Scientist: The target is a glutathione S-transferase family protein from Acinetobacter, with this sequence: QKQQFKPTKPQDLQQYIYWMHYAEGSLMPLLVMTLVMNNVNKHVPWLIQPVAKKITEGVKANFVRPRMKDHISFLENYLAEHEYFAGDFSFADIQMSFPLEALQSRLQGKYPNIQAFLHRIQQRPAFQKAKQKGMGSNERNCADI

The starting minibinder is: NKIKKIIKMLMLLLLMMKEYKKSEKLIKEIRKIDKKKKNPEEKLEIVLKKTKDMSKTTKSLYKAFLKLLRELIKD

The two are predicted to dock like this:
């Protein structure tokens, strides 16, 4: 079962391992940092809120946004030449879909290859099953945040 | 109290930024190997070796954040 969604060719397996880690190590942490900063701003005492907002906006502007922009451009170019991240559909596509879905509203139609990729994998029964099974009734329950 | 939790969140943010820079360095190293090596089996060995620590660090940071966020919301 797991072997069905993990590539066997060495080249595809190399890409699979790379993209599995890219999703969690290069893309998700920028989103998590943003969520941290938003929750800091939301919960700081009223009196120091302007200072906290200035600090968190500085980190977003100088660290998070430049890196996110570079990743999105890189991924758009990659998906222009690849239907999926590691050859045939695999768990790497599922892992990459999580940060990309979180970013989807910010793409504003400028990145058609990323959006086409998301559409392609959202139609797959294996993706729908993995999302249902892995998340149960929620997606990390981000609404509780 | 609330201020203590916020300080922990800011310390976690700094740690995430530090570990992110390590991850950037590893990704750049892997991309250089991918460009230079044509043998898929040789590439695979190198990628496996270099990504082992990256996965462990990433999971640890994600777990630490989720714990702190849960505590902050509970308040």
């Amino acid at each position: 079962q797991k072997q069905q969604f993990k590539p066997t060719k060495p080249q595809d397996l190399q890409q699979y391992i790379y993209w599995m880690h890219y999703a969690e190590g290069s893309l998700m942490p920028l989103l998590v940092m943003t969520l941290v900063m938003n929750n800091v701003n939301k919960h700081v005492p009223w009196l120091i809120q302007p200072v906290a907002k200035k600090i968190t906006e500085g980190v977003k502007a100088n660290f998070v946004r430049p890196r996110m922009k570079d990743h999105i451009s890189f991924l758009e170019n990659y998906l222009a030449e690849h239907e999926y991240f590691a050859g045939d559909f695999s768990f790497a596509d599922i892992q990459m879909s999580f940060p990309l879905e979180a970013l989807q509203s910010r793409l504003q139609g400028k990145y058609p290859n990323i959006q086409a990729f998301l559409h392609r994998i959202q139609q797959r029964p294996a993706f729908q099953k993995a999302k249902q099974k892995g998340m149960g009734s929620n997606e990390r329950n981000c609404a509780d945040i | 109290n609330k201020i203590k939790k916020i300080i922990k969140m800011l310390m976690l943010l700094l740690l995430m930024m530090k570990e992110y820079k390590k991850s950037e360095k590893l990704i750049k190293e892997i991309r250089k190997i991918d460009k230079k090596k044509k043998n898929p089996e040789e590439k695979l060995e190198i990628v496996l070796k270099k990504t082992k620590d990256m996965s462990k660090t990433t999971k640890s940071l994600y777990k630490a954040f989720l714990k702190l966020l849960r505590e902050l919301i509970k308040d």

Colleague: Every structure and every effect on binding here comes from computation rather than experiment.

Scientist: Are tyrosine in place of the binder's Lys21 and asparagine in place of Pro40 expected to increase affinity?

Colleague: No; a decrease is expected, so the starting design remains the current lead. Tyr21, in the first helix, touches the target's Phe63 just as lysine does. In the second helix, Pro40 rests against the target's Pro10 and Gln11, while asparagine reaches only Pro10. The binder's Tyr20 also loses a hydrogen bond to the target's backbone. Either mutation could be responsible.

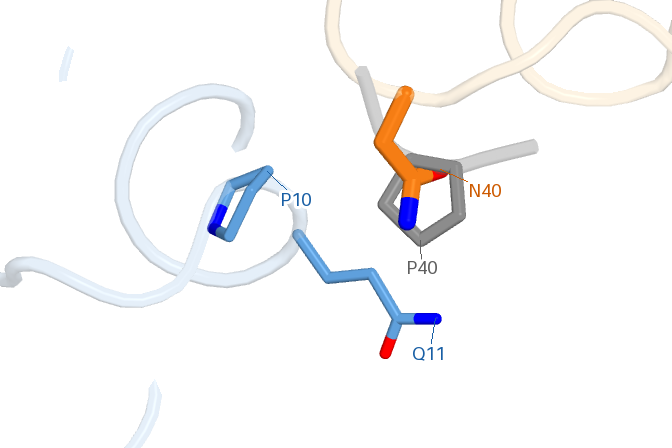
Asparagine (orange) in place of binder Pro40 (gray), with target Pro10 and Gln11 (blue). Only one of the repeated predictions is pictured each time, with dashes for its possible hydrogen bonds; a bond that most other predictions lack is treated as absent in the text.

Scientist: Quick check on tyrosine in place of Met17 with glutamine in place of Leu72: gain, loss, or wash?

Colleague: A predicted loss. Met17, in the first helix, fits against the target's Met33, Val59 and Phe63, and tyrosine keeps only Phe63. Gln72 adds a hydrogen bond to the target's His43, but that may not make up for the lost hydrophobic packing.

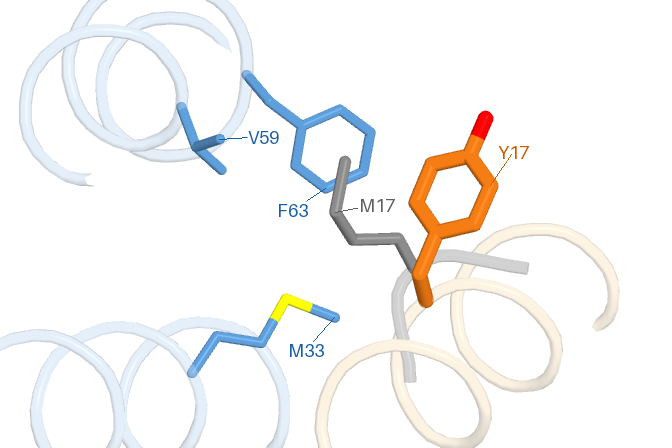
Tyrosine in place of binder Met17, with target Met33, Val59 and Phe63.

Scientist: How would you classify isoleucine in place of both Met17 and Tyr62: enhancing, neutral, or detrimental?

Colleague: Neutral, by the prediction, so the current lead stands. Ile17 holds the target's Met33 and Phe63 but misses Val59. Ile62, in the second helix, keeps the target's Val32 and gives up Met28. Both remain hydrophobic, which may explain the tolerance.

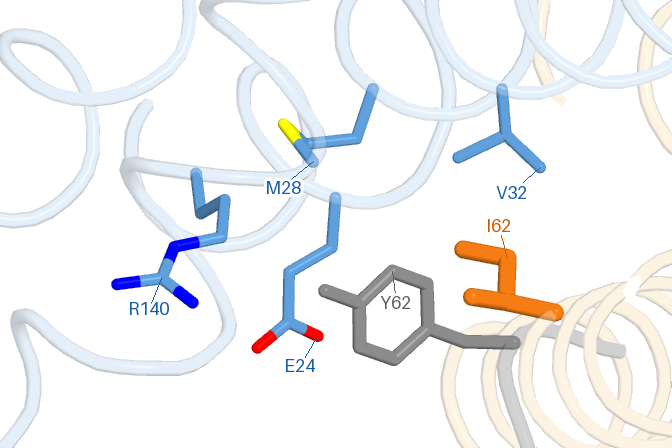
Isoleucine in place of binder Tyr62, with target Glu24, Met28, Val32 and Arg140.

Scientist: Is binding lower or higher with valine in place of Ile27 and phenylalanine in place of Leu66?

Colleague: Predicted to be higher, and this becomes the current lead. Val27 preserves the contact with the target's Tyr18. Leu66 has no consistent partner, whereas the larger ring reaches the target's Leu35 and Asn138. The binder's Ser23 also gains hydrogen bonds to the target's His21 and Ser26. The added packing is a plausible cause, though neither mutation is tested alone.

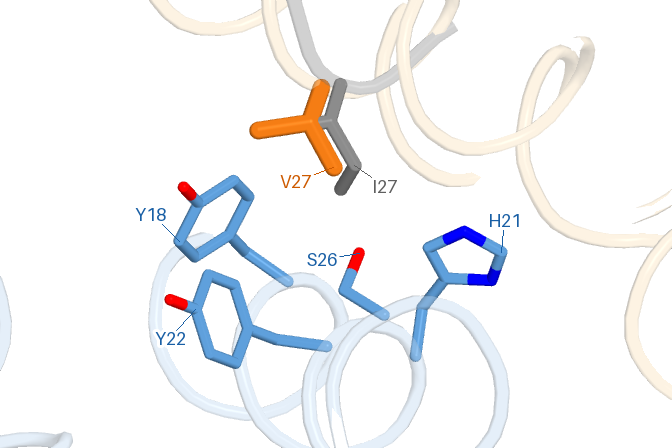
Valine in place of binder Ile27, with target Tyr18, His21, Tyr22 and Ser26.

Scientist: Would you rate glycine in place of Phe65 positive, negative, or null for predicted affinity?

Colleague: Negative, most likely. Phe65 lies against the target's Leu35 and Val36, and glycine has no side chain to cover them. Glycine also tends to destabilize helices, which could add to the cost.

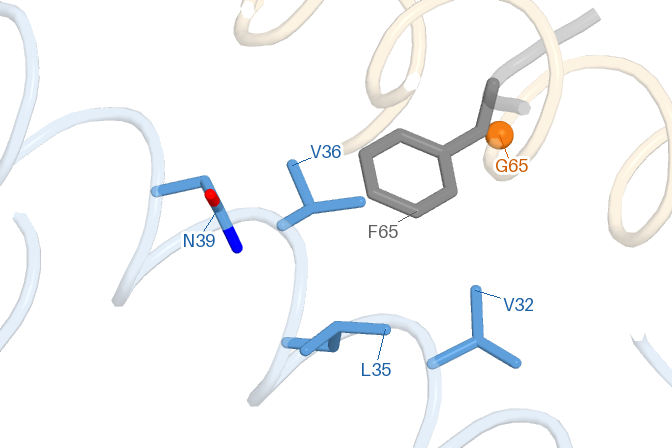
Glycine in place of binder Phe65, with target Val32, Leu35, Val36 and Asn39.

Scientist: Should isoleucine in place of Met16 and histidine in place of Met54 increase affinity?

Colleague: No; no change is expected, and neither is kept. Met16 touches the target's Val32, Met33 and Val36, while isoleucine shifts to Pro29 and Met33, apparently exchanging one nonpolar surface for another. His54 sits against the target's His21, as methionine does.

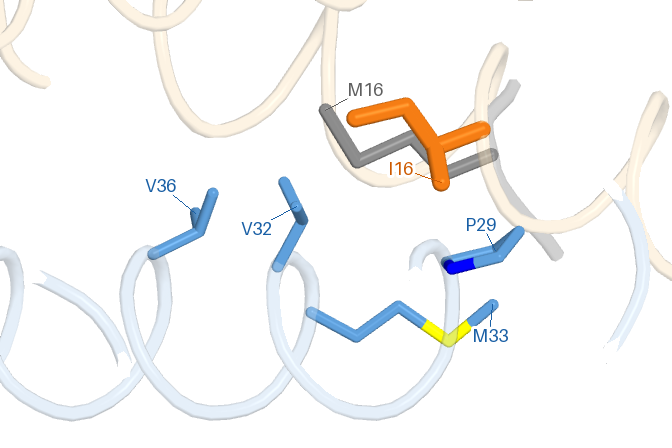
Isoleucine in place of binder Met16, with target Pro29, Val32, Met33 and Val36.

Scientist: Phenylalanine in place of Met17, threonine in place of Leu44: gain, loss, or wash?

Colleague: A computed wash, so the current lead stays. Of methionine's three target partners, Phe17 retains only Met33. Thr44 trades packing against the target's Leu13 and Gln14 for a hydrogen bond to Gln14. New contacts elsewhere, including a salt bridge from the binder's Arg31 to the target's Asp70, may compensate.

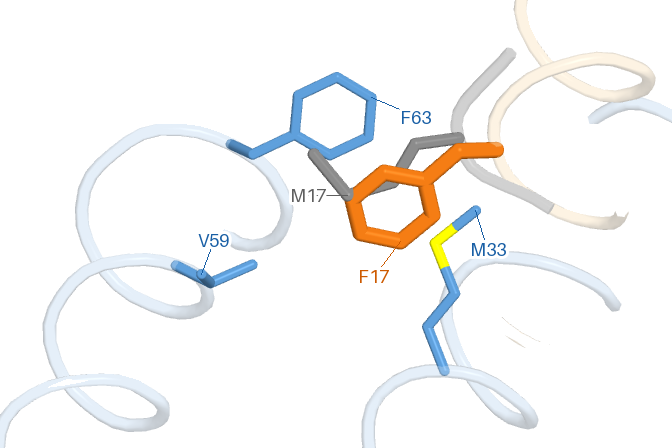
Phenylalanine in place of binder Met17, with target Met33, Val59 and Phe63.

Scientist: How do you classify arginine in place of the binder's Leu13 with leucine in place of Lys43?

Colleague: Strongly detrimental in the prediction, which no longer places the binder reliably. In the current lead, Leu13 nestles against the target's Met33 and Met37, and Lys43 touches the target's Gln14. Forcing a charge between two methionines seems the likelier problem, but the mutations come together and there are no dependable new contacts to inspect.

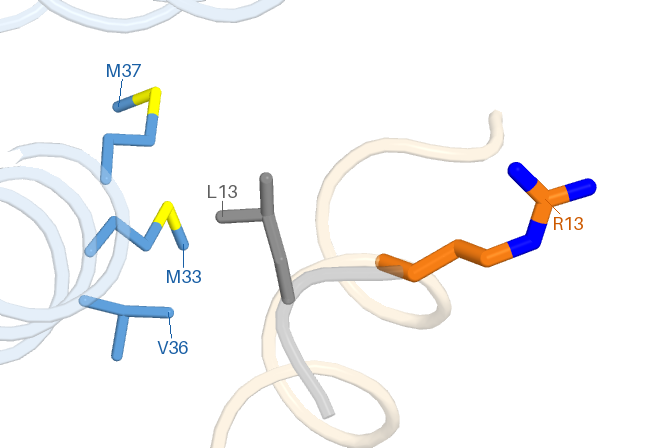
Arginine in place of binder Leu13, with the variant laid onto the earlier design's pose and target Met33, Val36 and Met37 drawn.

Scientist: Is binding lower or higher with lysine in place of Glu41?

Colleague: Neither; it is modelled as essentially the same, and the glutamate stays. Glu41, early in the second helix, leans on the target's Pro10, which lysine only grazes. Neither forms a salt bridge with the target, so the sign of the charge probably matters little.

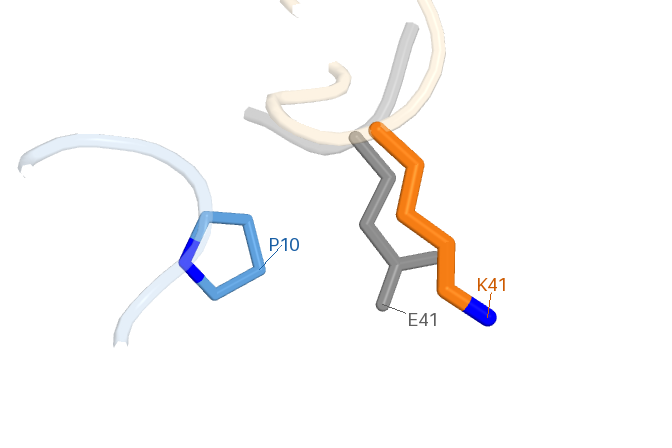
Lysine in place of binder Glu41, with target Pro10.

Scientist: Rate this set: valine in place of Met17, methionine in place of both Leu44 and Tyr62, and serine in place of Phe66.

Colleague: Most likely negative, with a large predicted drop. Val17 misses the target's Val59, Met44 keeps leucine's partners, and Met62 moves from the target's Val32 to Met28 and Pro29. Small, polar Ser66 loses the target's Leu35 and Asn138 altogether. That fits a useful role for Phe66, though the other mutations could share the blame.

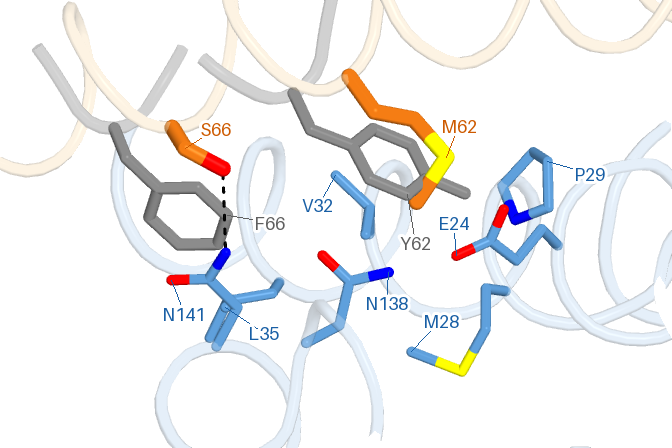
Methionine in place of binder Tyr62 and serine in place of Phe66, with target Glu24, Met28, Pro29, Val32, Leu35, Asn138 and Asn141.

Scientist: Is glutamine in place of the binder's Glu24 expected to increase affinity?

Colleague: Yes, an increase is expected, making this the current lead. The glutamate, in the first helix, forms a salt bridge with the target's Arg67. Glutamine gives that up and hydrogen-bonds to the target's Ser26, while the binder's Asp34 gains bonds to the target's Gln14 and Gln15. Taking a charge out of water is costly, so a neutral amide may suit this spot better even without the salt bridge.

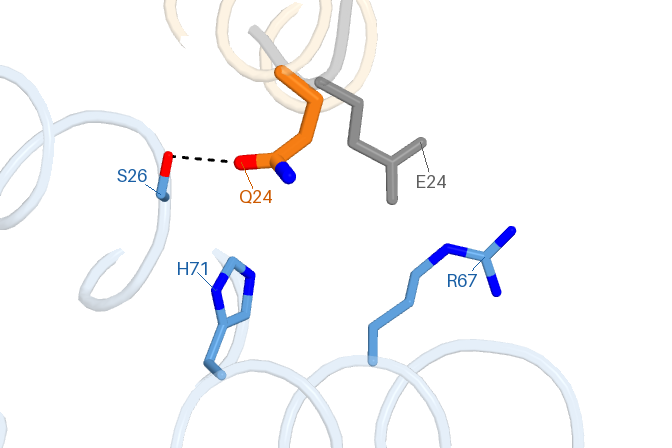
Glutamine in place of binder Glu24, with target Ser26, Arg67 and His71.

Scientist: Gain, loss, or wash for leucine in place of Met17, serine in place of Val47, histidine in place of Arg70 and glutamate in place of Ile73?

Colleague: A predicted loss. Leu17 keeps the target's Met33 and Phe63, and position 70 has no lasting contact either way. Ser47 swaps packing on the target's Gln14 and Ile17 for a hydrogen bond to Gln14. Glu73 forms a salt bridge with the target's Lys42, where isoleucine only brushes His43. Those polar gains may not repay the lost packing, which includes first-helix contacts with the target's Met37, Val40 and Val44.

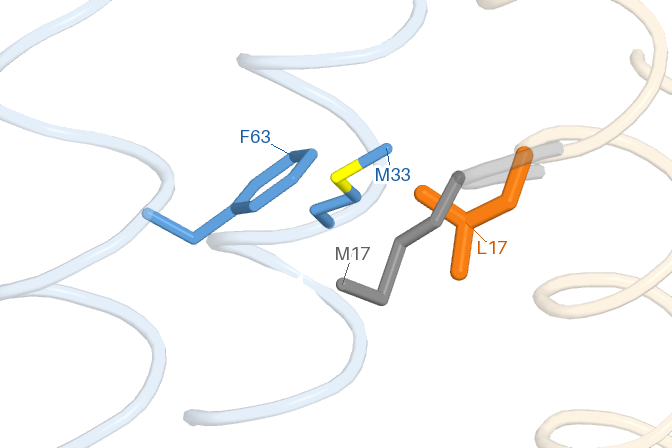
Leucine in place of binder Met17, with target Met33 and Phe63.

Scientist: Classify histidine in place of both Val27 and Tyr62, alanine in place of Thr51, and arginine in place of Lys59.

Colleague: Neutral, as computed, so none is adopted. His27 adds a hydrogen bond to the target's Tyr18 and a contact with Phe74. Arg59 turns a glancing contact with the target's Glu24 into a salt bridge. Meanwhile, His62 keeps tyrosine's packing but loses its bond to that glutamate's backbone, and Ala51 stays on the target's His21 but lets go of Ile17. The gains and losses may cancel.

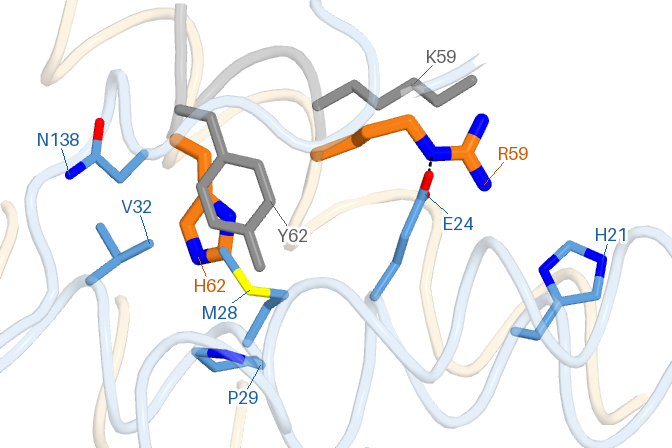
Histidine in place of binder Tyr62 and arginine in place of Lys59, with target His21, Glu24, Met28, Pro29, Val32 and Asn138.

Scientist: Is binding lower or higher with valine in place of Lys35?

Colleague: Lower, the prediction says. Neither residue makes a sustained target contact from this spot in the loop between the helices. The neighboring Asp34 loses its hydrogen bonds to the target's Gln14 and Gln15, so the effect may be indirect, through the loop's shape.

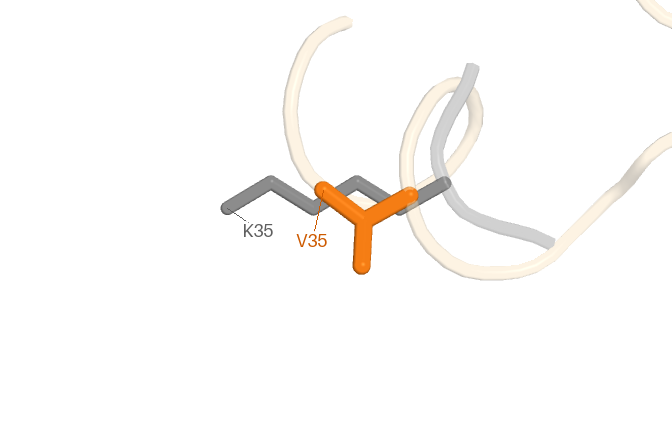
Valine in place of binder Lys35, with no target residue close enough to be drawn.

Scientist: Positive, negative, or null for proline in place of Lys2?

Colleague: Negative is the likely prediction. Lys2, at the start of the first helix, touches the target's His43, whereas proline meets Pro45. The binder's Ile3 loses Pro45 and Leu72 moves from His43 to Val40, suggesting that this end settles into a less favorable position.

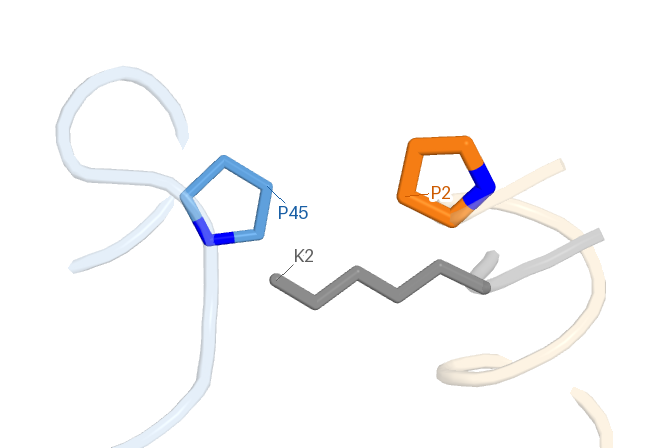
Proline in place of binder Lys2, with the old binder laid onto the new pose and target Pro45 drawn.

Scientist: Is tyrosine in place of Met17, on its own, expected to increase affinity?

Colleague: No; a large decrease is expected. Tyrosine still touches the target's Met33 and Phe63, but the binder's Ile6, Met9 and Leu13 lose the target's Val44, Val40 and Met37, respectively. Phenylalanine is tolerated here in an earlier pair, so size alone seems an incomplete explanation. The hydroxyl may fit this nonpolar patch poorly and displace the helix.

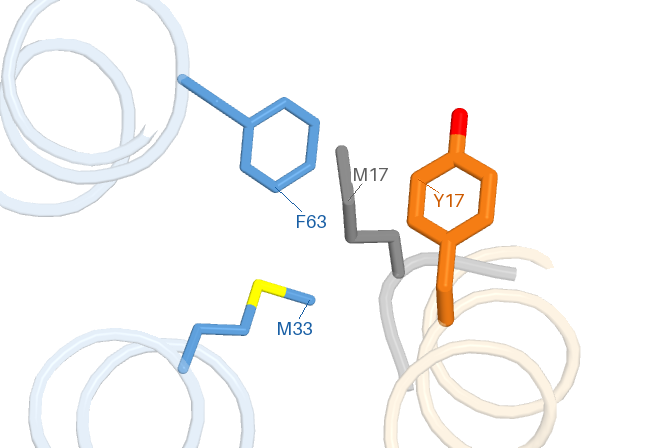
Tyrosine in place of binder Met17, with target Met33 and Phe63.

Scientist: Gain, loss, or wash for valine in place of both Ile33 and Lys35, tyrosine in place of Glu41, and histidine in place of Tyr62?

Colleague: A large predicted gain, and this becomes the current lead. Two loop positions that had no stable partners now engage the target: Val33 bonds to Gln14 through its backbone, and Val35 lies against Pro10, Gln11 and Gln14. Tyr41 keeps the target's Pro10, adds Leu13 and hydrogen-bonds to the backbone of Thr8. His62 retains the target's Pro29 and Val32 but loses Met28 and the bond to Glu24. Since Val35 alone is unfavorable, its new packing probably depends on the accompanying mutations, and no single one can take the credit.

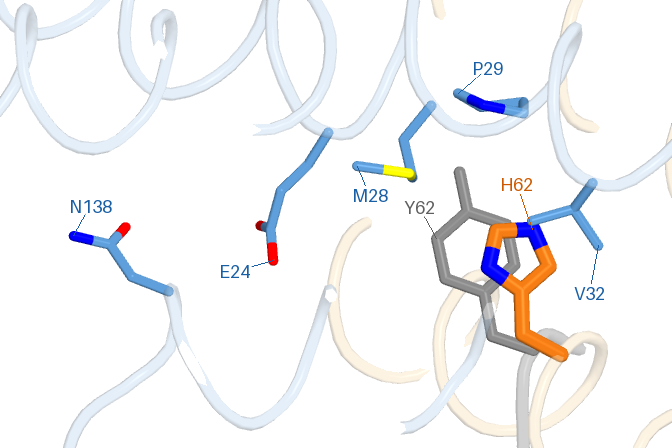
Histidine in place of binder Tyr62, with target Glu24, Met28, Pro29, Val32 and Asn138.

Scientist: Which design is best overall?

Colleague: That one, predicted to bind far better than the start, with a confidently modelled interface. It carries Gln24, Val27, Val33, Val35, Tyr41, His62 and Phe66: NKIKKIIKMLMLLLLMMKEYKKSQKLVKEIRKVDVKKKNPYEKLEIVLKKTKDMSKTTKSLHKAFFKLLRELIKD

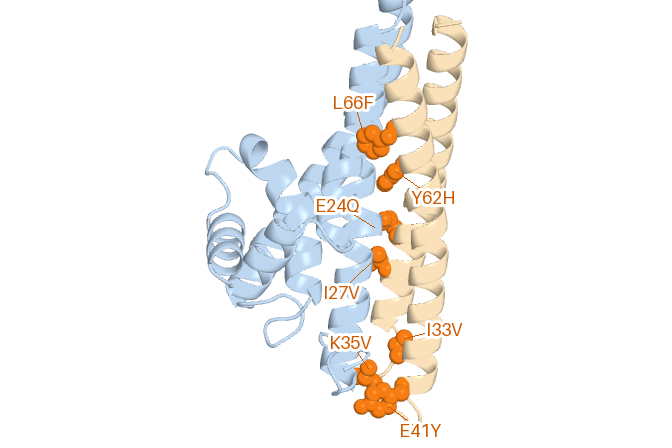
The whole final complex, with the target pale blue, the binder pale orange and side chains that differ from the start as orange spheres.

Scientist: So what does this target want from a binder?

Colleague: The predictions favor a long hydrophobic face. The binder's Ile6, Met9, Leu10, Leu13, Met16 and Met17 cover the target's helical surface from Val32 to Val44, with Met17 also reaching Phe63. Large nonpolar rings at binder positions 65 and 66 cover the target's Leu35 and Val36.

In the middle, they favor uncharged hydrogen bonders: the binder's Tyr20 to the target's His71, Ser23 to His21, and Gln24 to Ser26. Near the loop, the binder's Val35, Tyr41 and Leu44 pack around the target's Pro10, Leu13 and Gln14, with Val35 favored only alongside its companion mutations.

They argue against tyrosine at binder position 17, glycine at 65, proline at 2 and, less certainly, a charge at 13 or serine at 66. An extra salt bridge is no guarantee of better predicted binding, especially when nonpolar packing is lost along the way.